Nanobody design against a glutaredoxin-like protein from Acidobacteriota

The target is a small glutaredoxin-like protein from Acidobacteriota, and the sequence used here may be one domain of a longer chain.

Target sequence: MEVKVYGTSWCEDTQRTLKQLSGFGVAYEYIDIEQDTEAARWVREQNGGKQRTPTLEVGGQILSVPDEEELESVLREKGFMA

The binder is a nanobody (VHH) of 120 residues, numbered sequentially along the chain and not by an antibody scheme.

Starting design: QVQLQESGGGLVQAGGSLRLSCAASGRTLSDLNVAWFRQTPGKEREFVAAILKIADLRLYADSVKGRLTISRGNAKNTVSLQMNVLKPDDTAVYYCAAHDPSYPGGYQYWGQGTQVTVSS

Co-folded model of the target and the binder:
Amino acid sequence: MEVKVYGTSWCEDTQRTLKQLSGFGVAYEYIDIEQDTEAARWVREQNGGKQRTPTLEVGGQILSVPDEEELESVLREKGFMA
Amino acid sequence: QVQLQESGGGLVQAGGSLRLSCAASGRTLSDLNVAWFRQTPGKEREFVAAILKIADLRLYADSVKGRLTISRGNAKNTVSLQMNVLKPDDTAVYYCAAHDPSYPGGYQYWGQGTQVTVSS
């Protein structure tokens, strides 16, 4: 069970999400979709054809551009934080 | 077995600079997400900065942005934290931590910590 973050290094929302995860002490895999065309396609498939970043997979649940409250809530629900 | 060891801590006057280093054995740090955390007595560990395996993406806590620079020294298997314009509030034990993104959970590898003390 893991946390994956699909995004781009220049996307401010992606950076904010990565900082939030790091601040919680939650380990994650970061996938740069500019370097991974299959991951970029997968992101579009999750978002009605749009390349929305960040798109996260948190314990199997997909989150598209979550705000801080939504991400924290899902992390607690899935057991990544108390 | 992976071991991380911090160095470079010490006493410095406010406005001064220090360079922390995290050296590793047992694993190559360029294969890992590496982060610095800090902790003051009675408080929870606080994220400071990270450098990610993918694209060497650098992340900084808002409280240190613009003053700190994280970098890799791949030839020496190190990650360094250059700390400038230090403030008394930066006083803490600084920990290097590393995370293999292929494995779930939190950071798997931690150093022992190095004390940074910033006097006014």

The site on the target runs from a helix bearing Gln15, Leu18, Lys19, Ser22 and Gly23, through a loop with Gly25, Ala27 and Tyr28, into a strand with Glu29, Tyr30 and Asp32. Ser9, Gln35 and the first few residues of the chain lie at its edges. All structures and effects described here come from computation, and none has been measured in an experiment.

In the starting design, the binder's CDR2 lays Leu52, Ile54 and Leu57 around the target's Tyr30, and Leu59 against the helix. From the framework, Phe47 covers the target's Ser22 and Gly23, while Asp62 forms a salt bridge with its Lys19, which also has the like-charged Lys65 nearby. Asn33 of CDR1 and His99 of CDR3 hydrogen bond to the backbone of the target's Tyr28, and the binder's Pro101 and Pro104 meet Glu29 and Glu2, respectively. Each round mutates the best design so far, called the template, and is compared with it.

The first round tests L59Y in CDR2, and with it in place, predicted binding falls. The binder's Leu59 rests on the target's Leu18 and Lys19, whereas the tyrosine variant cannot be placed on the target with confidence, so its contacts are unknown. A plausible reading is that leucine fits closely against the helix and a longer, rigid ring does not. The starting design remains the template.

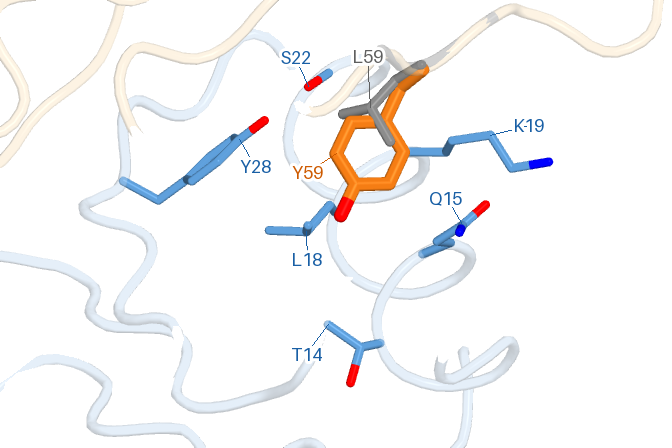
L59Y laid onto the earlier pose near the target's Leu18, Lys19 and Ser22, with the old side chain in gray, the new one in orange and target residues in blue. Dashes in these pictures mark polar contacts in a single prediction; the text goes by what most predictions agree on, which may be fewer bonds.

The next round combines L52E/H99K/Y107L, and the expected effect on affinity is detrimental. In the template, Leu52 of CDR2 lies against the target's Tyr28 and Tyr30. In CDR3, His99 contacts Ala27 and bonds to the Tyr28 backbone, and Tyr107 grazes Ser22, Gly25 and Ala27. No reliable complex emerges for the variant. Putting a charge against two aromatic rings could be costly, as could losing the histidine, but the three effects cannot be separated. None is kept.

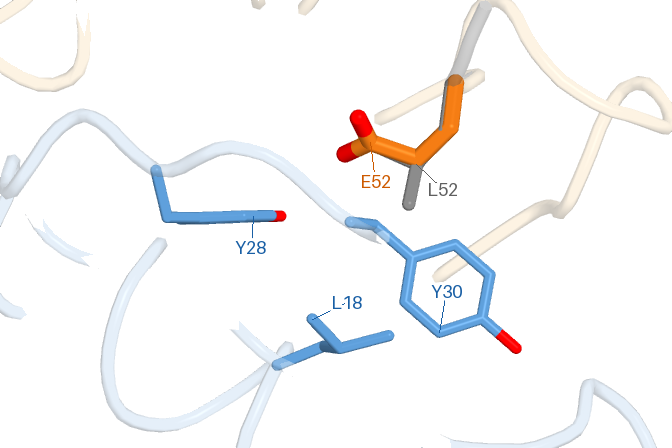
L52E superimposed on the earlier pose, with the target's Leu18, Tyr28 and Tyr30.

Under L57F, in CDR2, interaction with the target is predicted to be about the same. Phenylalanine keeps the leucine's contacts with the target's Ser9 and Tyr30 and also reaches Gln15 and Leu18. There is evidently room for a ring in the model, but touching more residues brings no clear advantage, and the template keeps Leu57.

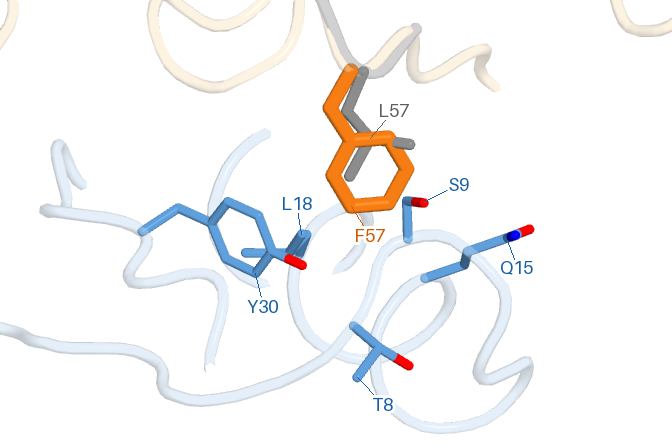
L57F among the target's Ser9, Gln15, Leu18 and Tyr30.

I54V, also in CDR2, is predicted to be a strongly affinity-enhancing change. Both isoleucine and valine sit against the target's Tyr30, so the contacts do not explain the gain. Valine is the same kind of branched hydrophobic residue with one carbon fewer, and it may simply fit more easily beside the ring. This variant becomes the template.

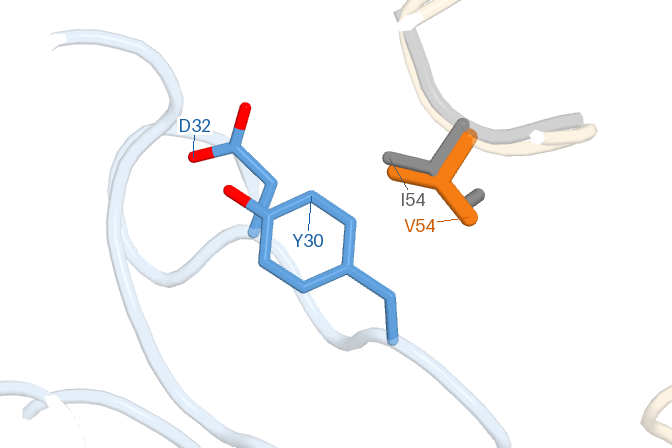
I54V beside the target's Tyr30 and Asp32.

With H99Y in CDR3, the modelled interface is likely far better than the template's. In the current template, His99 touches the target's Ala27 and Tyr28 but lacks the backbone hydrogen bond seen at the start. Tyr99 keeps the Ala27 contact and makes that bond to Tyr28. The surroundings shift too: the binder's Pro104 settles onto Ala27 and Tyr28, while Pro101 leaves Glu29 and Leu59 leaves Lys19. Tyrosine probably suits this loop because it offers both a flat surface for the small alanine and a polar group for the exposed backbone. H99Y is carried forward.

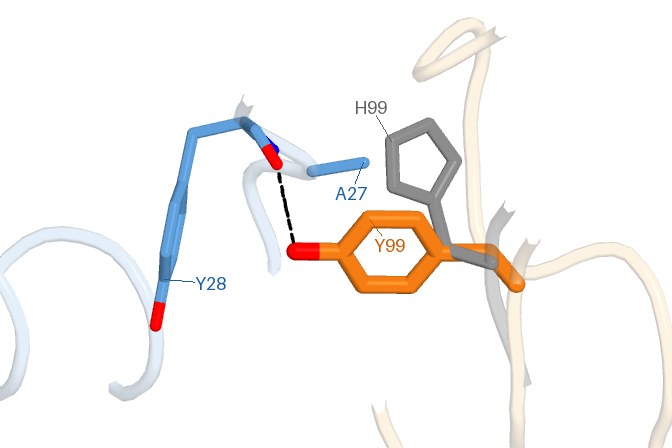
H99Y at the target's Ala27 and Tyr28.

The following round tries Y99S, and computed binding falls sharply. Serine only brushes the target's Ala27 and makes no bond to Tyr28. The binder's Pro104 loses both of those residues, and the earlier contacts of Leu59 with Lys19 and Pro101 with Glu29 return, undoing the rearrangement that came with tyrosine. A hydroxyl on so short a side chain appears to be no substitute. Tyr99 stays.

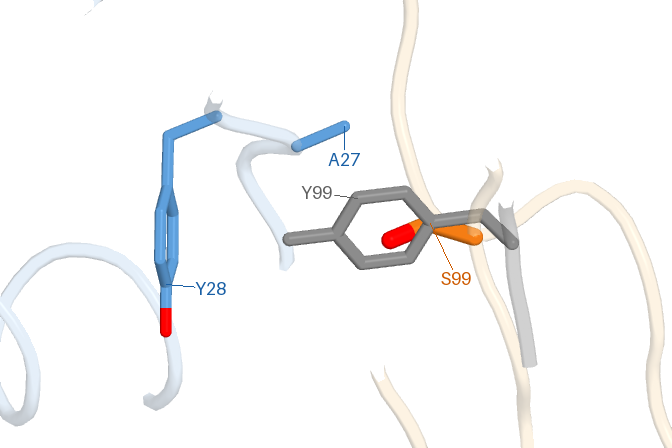
Y99S with the target's Ala27 and Tyr28.

For Y99D, the predicted effect on affinity is strongly detrimental. The tyrosine's contact with the target's Ala27 and its bond to Tyr28 give way to a complex too uncertain to interpret. Aspartate is short, like serine, and it may pay a further price for bringing negative charge to a surface with Glu2 and Glu29 nearby. The template is unchanged.

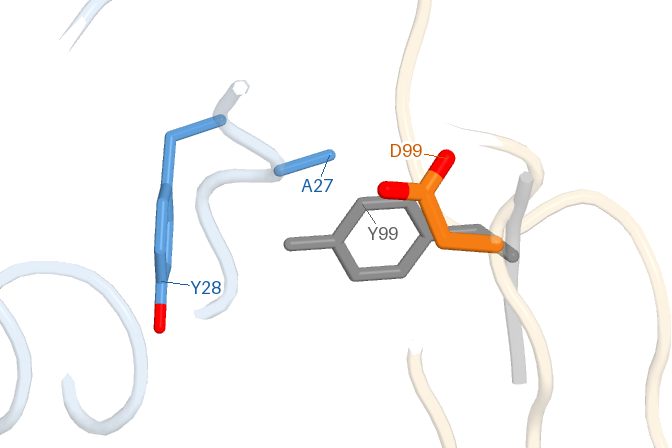
Y99D with the target's Ala27 and Tyr28.

Under L57I, interaction with the target is expected to be essentially unaffected. In this template the binder's Leu57 touches Ser9, Gln15 and Tyr30, and isoleucine holds on to Ser9 and Tyr30 while trading Gln15 for Leu18. Together with the phenylalanine result, this suggests that the position accepts hydrophobic side chains of several shapes. Leu57 is retained.

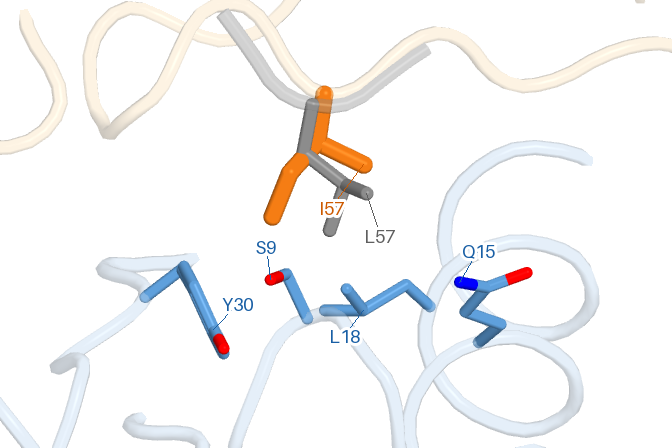
L57I among the target's Ser9, Gln15, Leu18 and Tyr30.

T28S/A55L/G105W alters one residue in each CDR and is predicted to enhance affinity. The binder's residue 28, in CDR1, has no stable contact with the target as either threonine or serine. In CDR2, Ala55 only skims the target's Ser9, whereas Leu55 extends to Asp32 and Gln35. In CDR3, Gly105 has no lasting contact and Trp105 lightly touches Met1, Glu2 and Ala27. Both larger side chains may help by covering the rim of the site, but no single mutation can be credited. All three enter the template.

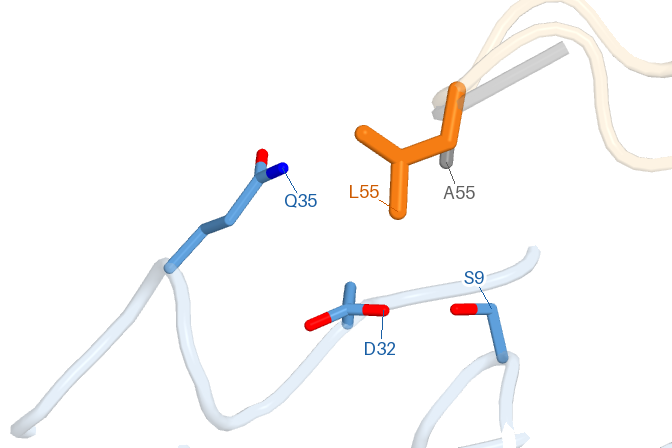
A55L near the target's Ser9, Asp32 and Gln35.

With G106Y in CDR3, the modelled interface is likely on a par with the template's. Glycine and tyrosine both make only glancing contact with the target's Ala27, although the binder's Pro104 picks up Glu29 in the variant. The added ring seems to find little to engage, and the mutation is not adopted.

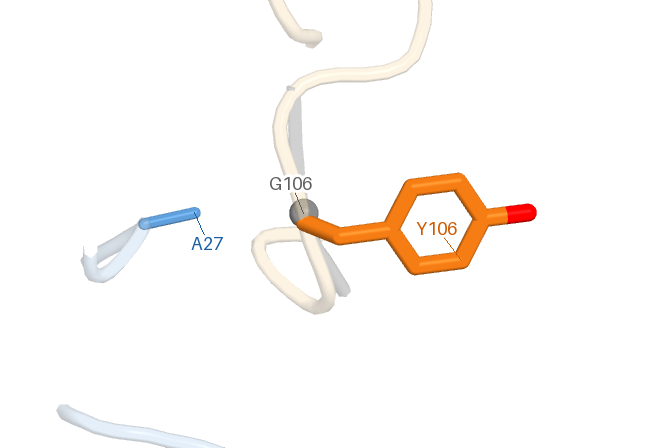
G106Y near the target's Ala27.

With L55T in CDR2, predicted binding stays about level. Threonine gives up the leucine's contacts with the target's Asp32 and Gln35 and hydrogen bonds to Ser9 instead, while the binder's Pro104 again gains Glu29. This polar edge of the site apparently accepts either a hydrogen bond or nonpolar cover. The result also cautions against attributing the earlier triple mutant's gain to leucine's particular contacts. The template keeps Leu55.

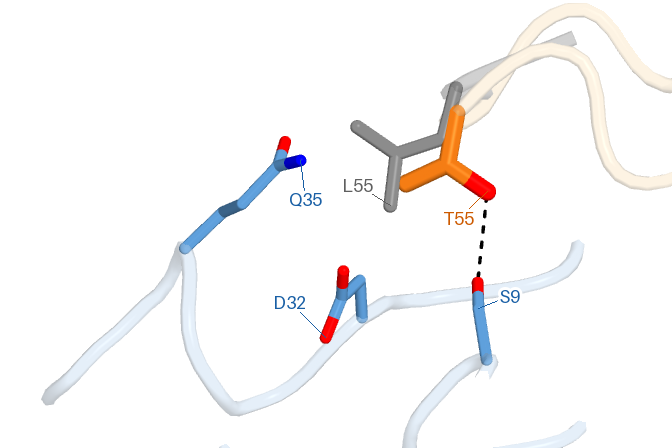
L55T near the target's Ser9, Asp32 and Gln35.

The round that follows combines L52W/Y99G/P104L, and the computed effect on affinity is severely detrimental. In the template, Leu52 lies on the target's Tyr28 and Tyr30, Tyr99 contacts Ala27 and Tyr28 and bonds to the latter's backbone, and Pro104 covers Glu2, Ala27 and Tyr28. The variant has no dependable binding geometry. Given the serine and aspartate results, removing the side chain at 99 could be enough to account for this, so little can be concluded about the bulkier residue at 52 or the loss of proline's rigidity at 104. All three are discarded.

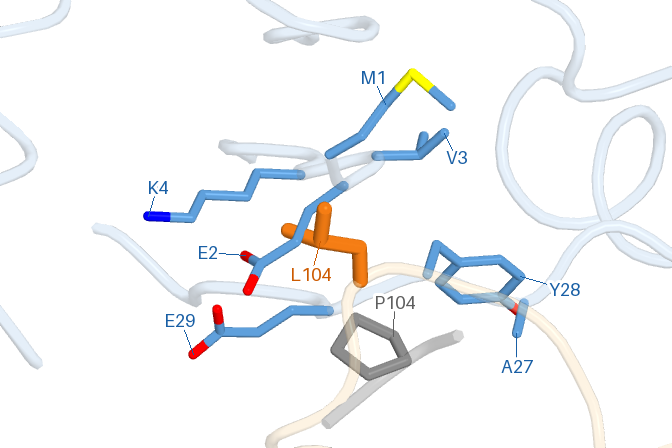
P104L laid onto the earlier pose, near the target's Glu2, Ala27, Tyr28 and Glu29.

Under L59F, interaction with the target is predicted to be heavily disfavoured. The binder's Leu59 now rests on the target's Leu18 alone, and replacing it again leaves the position of the nanobody unresolved. Since phenylalanine and tyrosine both do worse than leucine, the likely difficulty is the ring's size and shape and not the tyrosine hydroxyl. Leu59 stays.

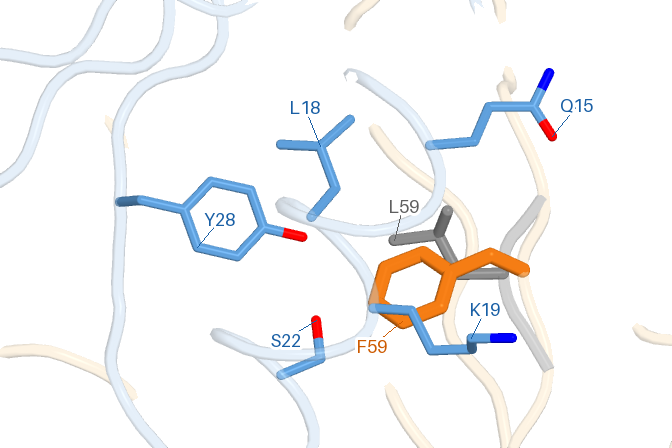
L59F superimposed on the earlier pose, against the target's Gln15, Leu18, Lys19, Ser22 and Tyr28.

L59Q/Y99I/P104K is expected to be a strongly affinity-reducing combination, and it yields no trustworthy model of the complex. It puts a polar amide where the binder met the target's Leu18, removes the tyrosine that bonded to Tyr28, and replaces the proline lying over Glu2, Ala27 and Tyr28 with a flexible, charged chain. Lysine might in principle pair with Glu2, but any such benefit is not visible here, and the loss cannot be assigned to one mutation. The template stands.

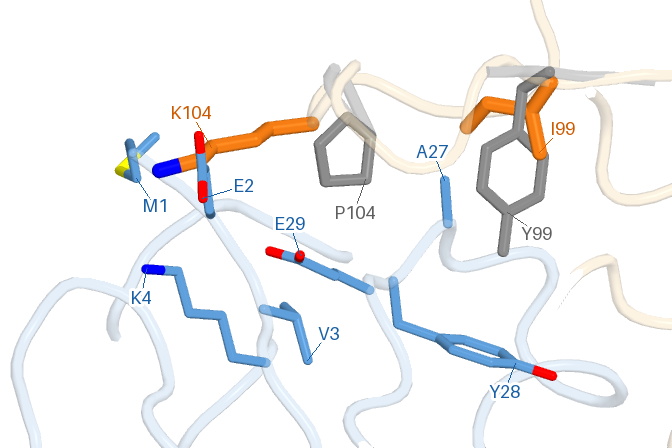
P104K and Y99I laid onto the earlier pose, near the target's Glu2, Ala27, Tyr28 and Glu29.

With Y107S in CDR3, the modelled interface is likely far worse than the template's. The binder's Tyr107 lies against the target's Gly25, and the serine variant cannot be positioned with any certainty. Glycine leaves a flat stretch of backbone exposed, which a ring can cover and serine probably cannot. The tyrosine may also support the shape of CDR3, since one contact seems a thin explanation for so large a loss. Tyr107 is retained.

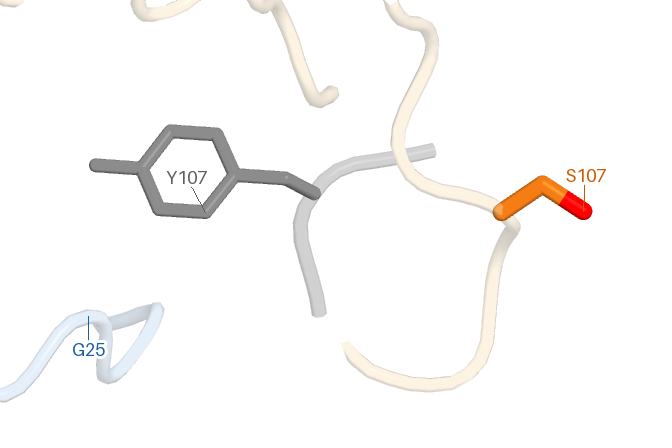
Y107S superimposed on the earlier pose, beside the target's Gly25.

With Y99F in place, predicted binding drops steeply. Phenylalanine still touches the target's Ala27 and reaches Gly25, but it loses both the contact with Tyr28 and the bond to its backbone. The binder's Pro104 also comes off Tyr28, and Leu59 regains Lys19. Only a hydroxyl has been removed, which points to that group as the source of the hydrogen bond. Alongside the serine result, it suggests that the position needs both a polar tip and a ring to hold it at the right distance. Tyr99 remains.

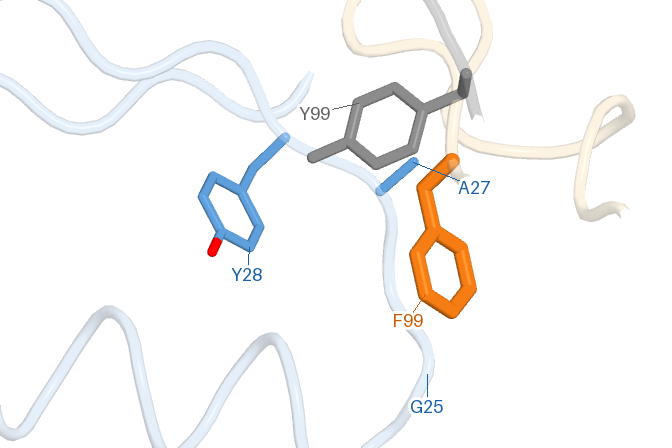
Y99F with the target's Gly25, Ala27 and Tyr28.

The best design overall carries T28S/I54V/A55L/H99Y/G105W. It is predicted to bind far better than the starting design, and its interface is modelled with confidence.

Final design: QVQLQESGGGLVQAGGSLRLSCAASGRSLSDLNVAWFRQTPGKEREFVAAILKVLDLRLYADSVKGRLTISRGNAKNTVSLQMNVLKPDDTAVYYCAAYDPSYPWGYQYWGQGTQVTVSS

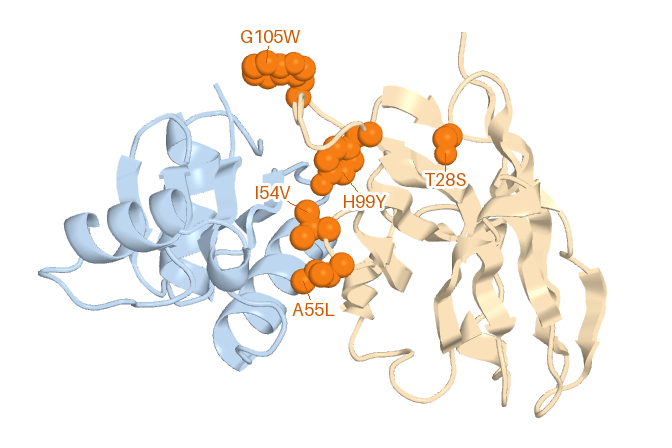
The whole final complex, with the target in pale blue, the binder in pale orange and the side chains that differ from the start as orange spheres.

Against this target, the predictions favour a binder that engages the Gly25 to Tyr28 loop with CDR3 and the Tyr28 and Tyr30 rings with CDR2. The clearest preference is for tyrosine at binder position 99, lying on Ala27 and hydrogen bonding to the backbone of the target's Tyr28. Beside it, the binder's Tyr107 covers Gly25, and its Pro104 covers Glu2, Ala27 and Tyr28. In CDR2, compact aliphatic residues are favoured: valine over isoleucine at 54 against Tyr30, and leucine at 59 against Leu18. Leu52 and Pro104 are sensible to keep, though neither was changed alone. The framework's Phe47 on Ser22 and Gly23, and the salt bridge from Asp62 to the target's Lys19, persist in the final design but were never varied.

There is more freedom at binder position 57, which takes leucine, isoleucine or phenylalanine, at 55, which takes leucine or threonine, and at 106, which takes glycine or tyrosine. The predictions argue against aromatic rings at 59, against shrinking 107 to serine, and against any residue at 99 that is short or lacks a hydrogen-bonding tip.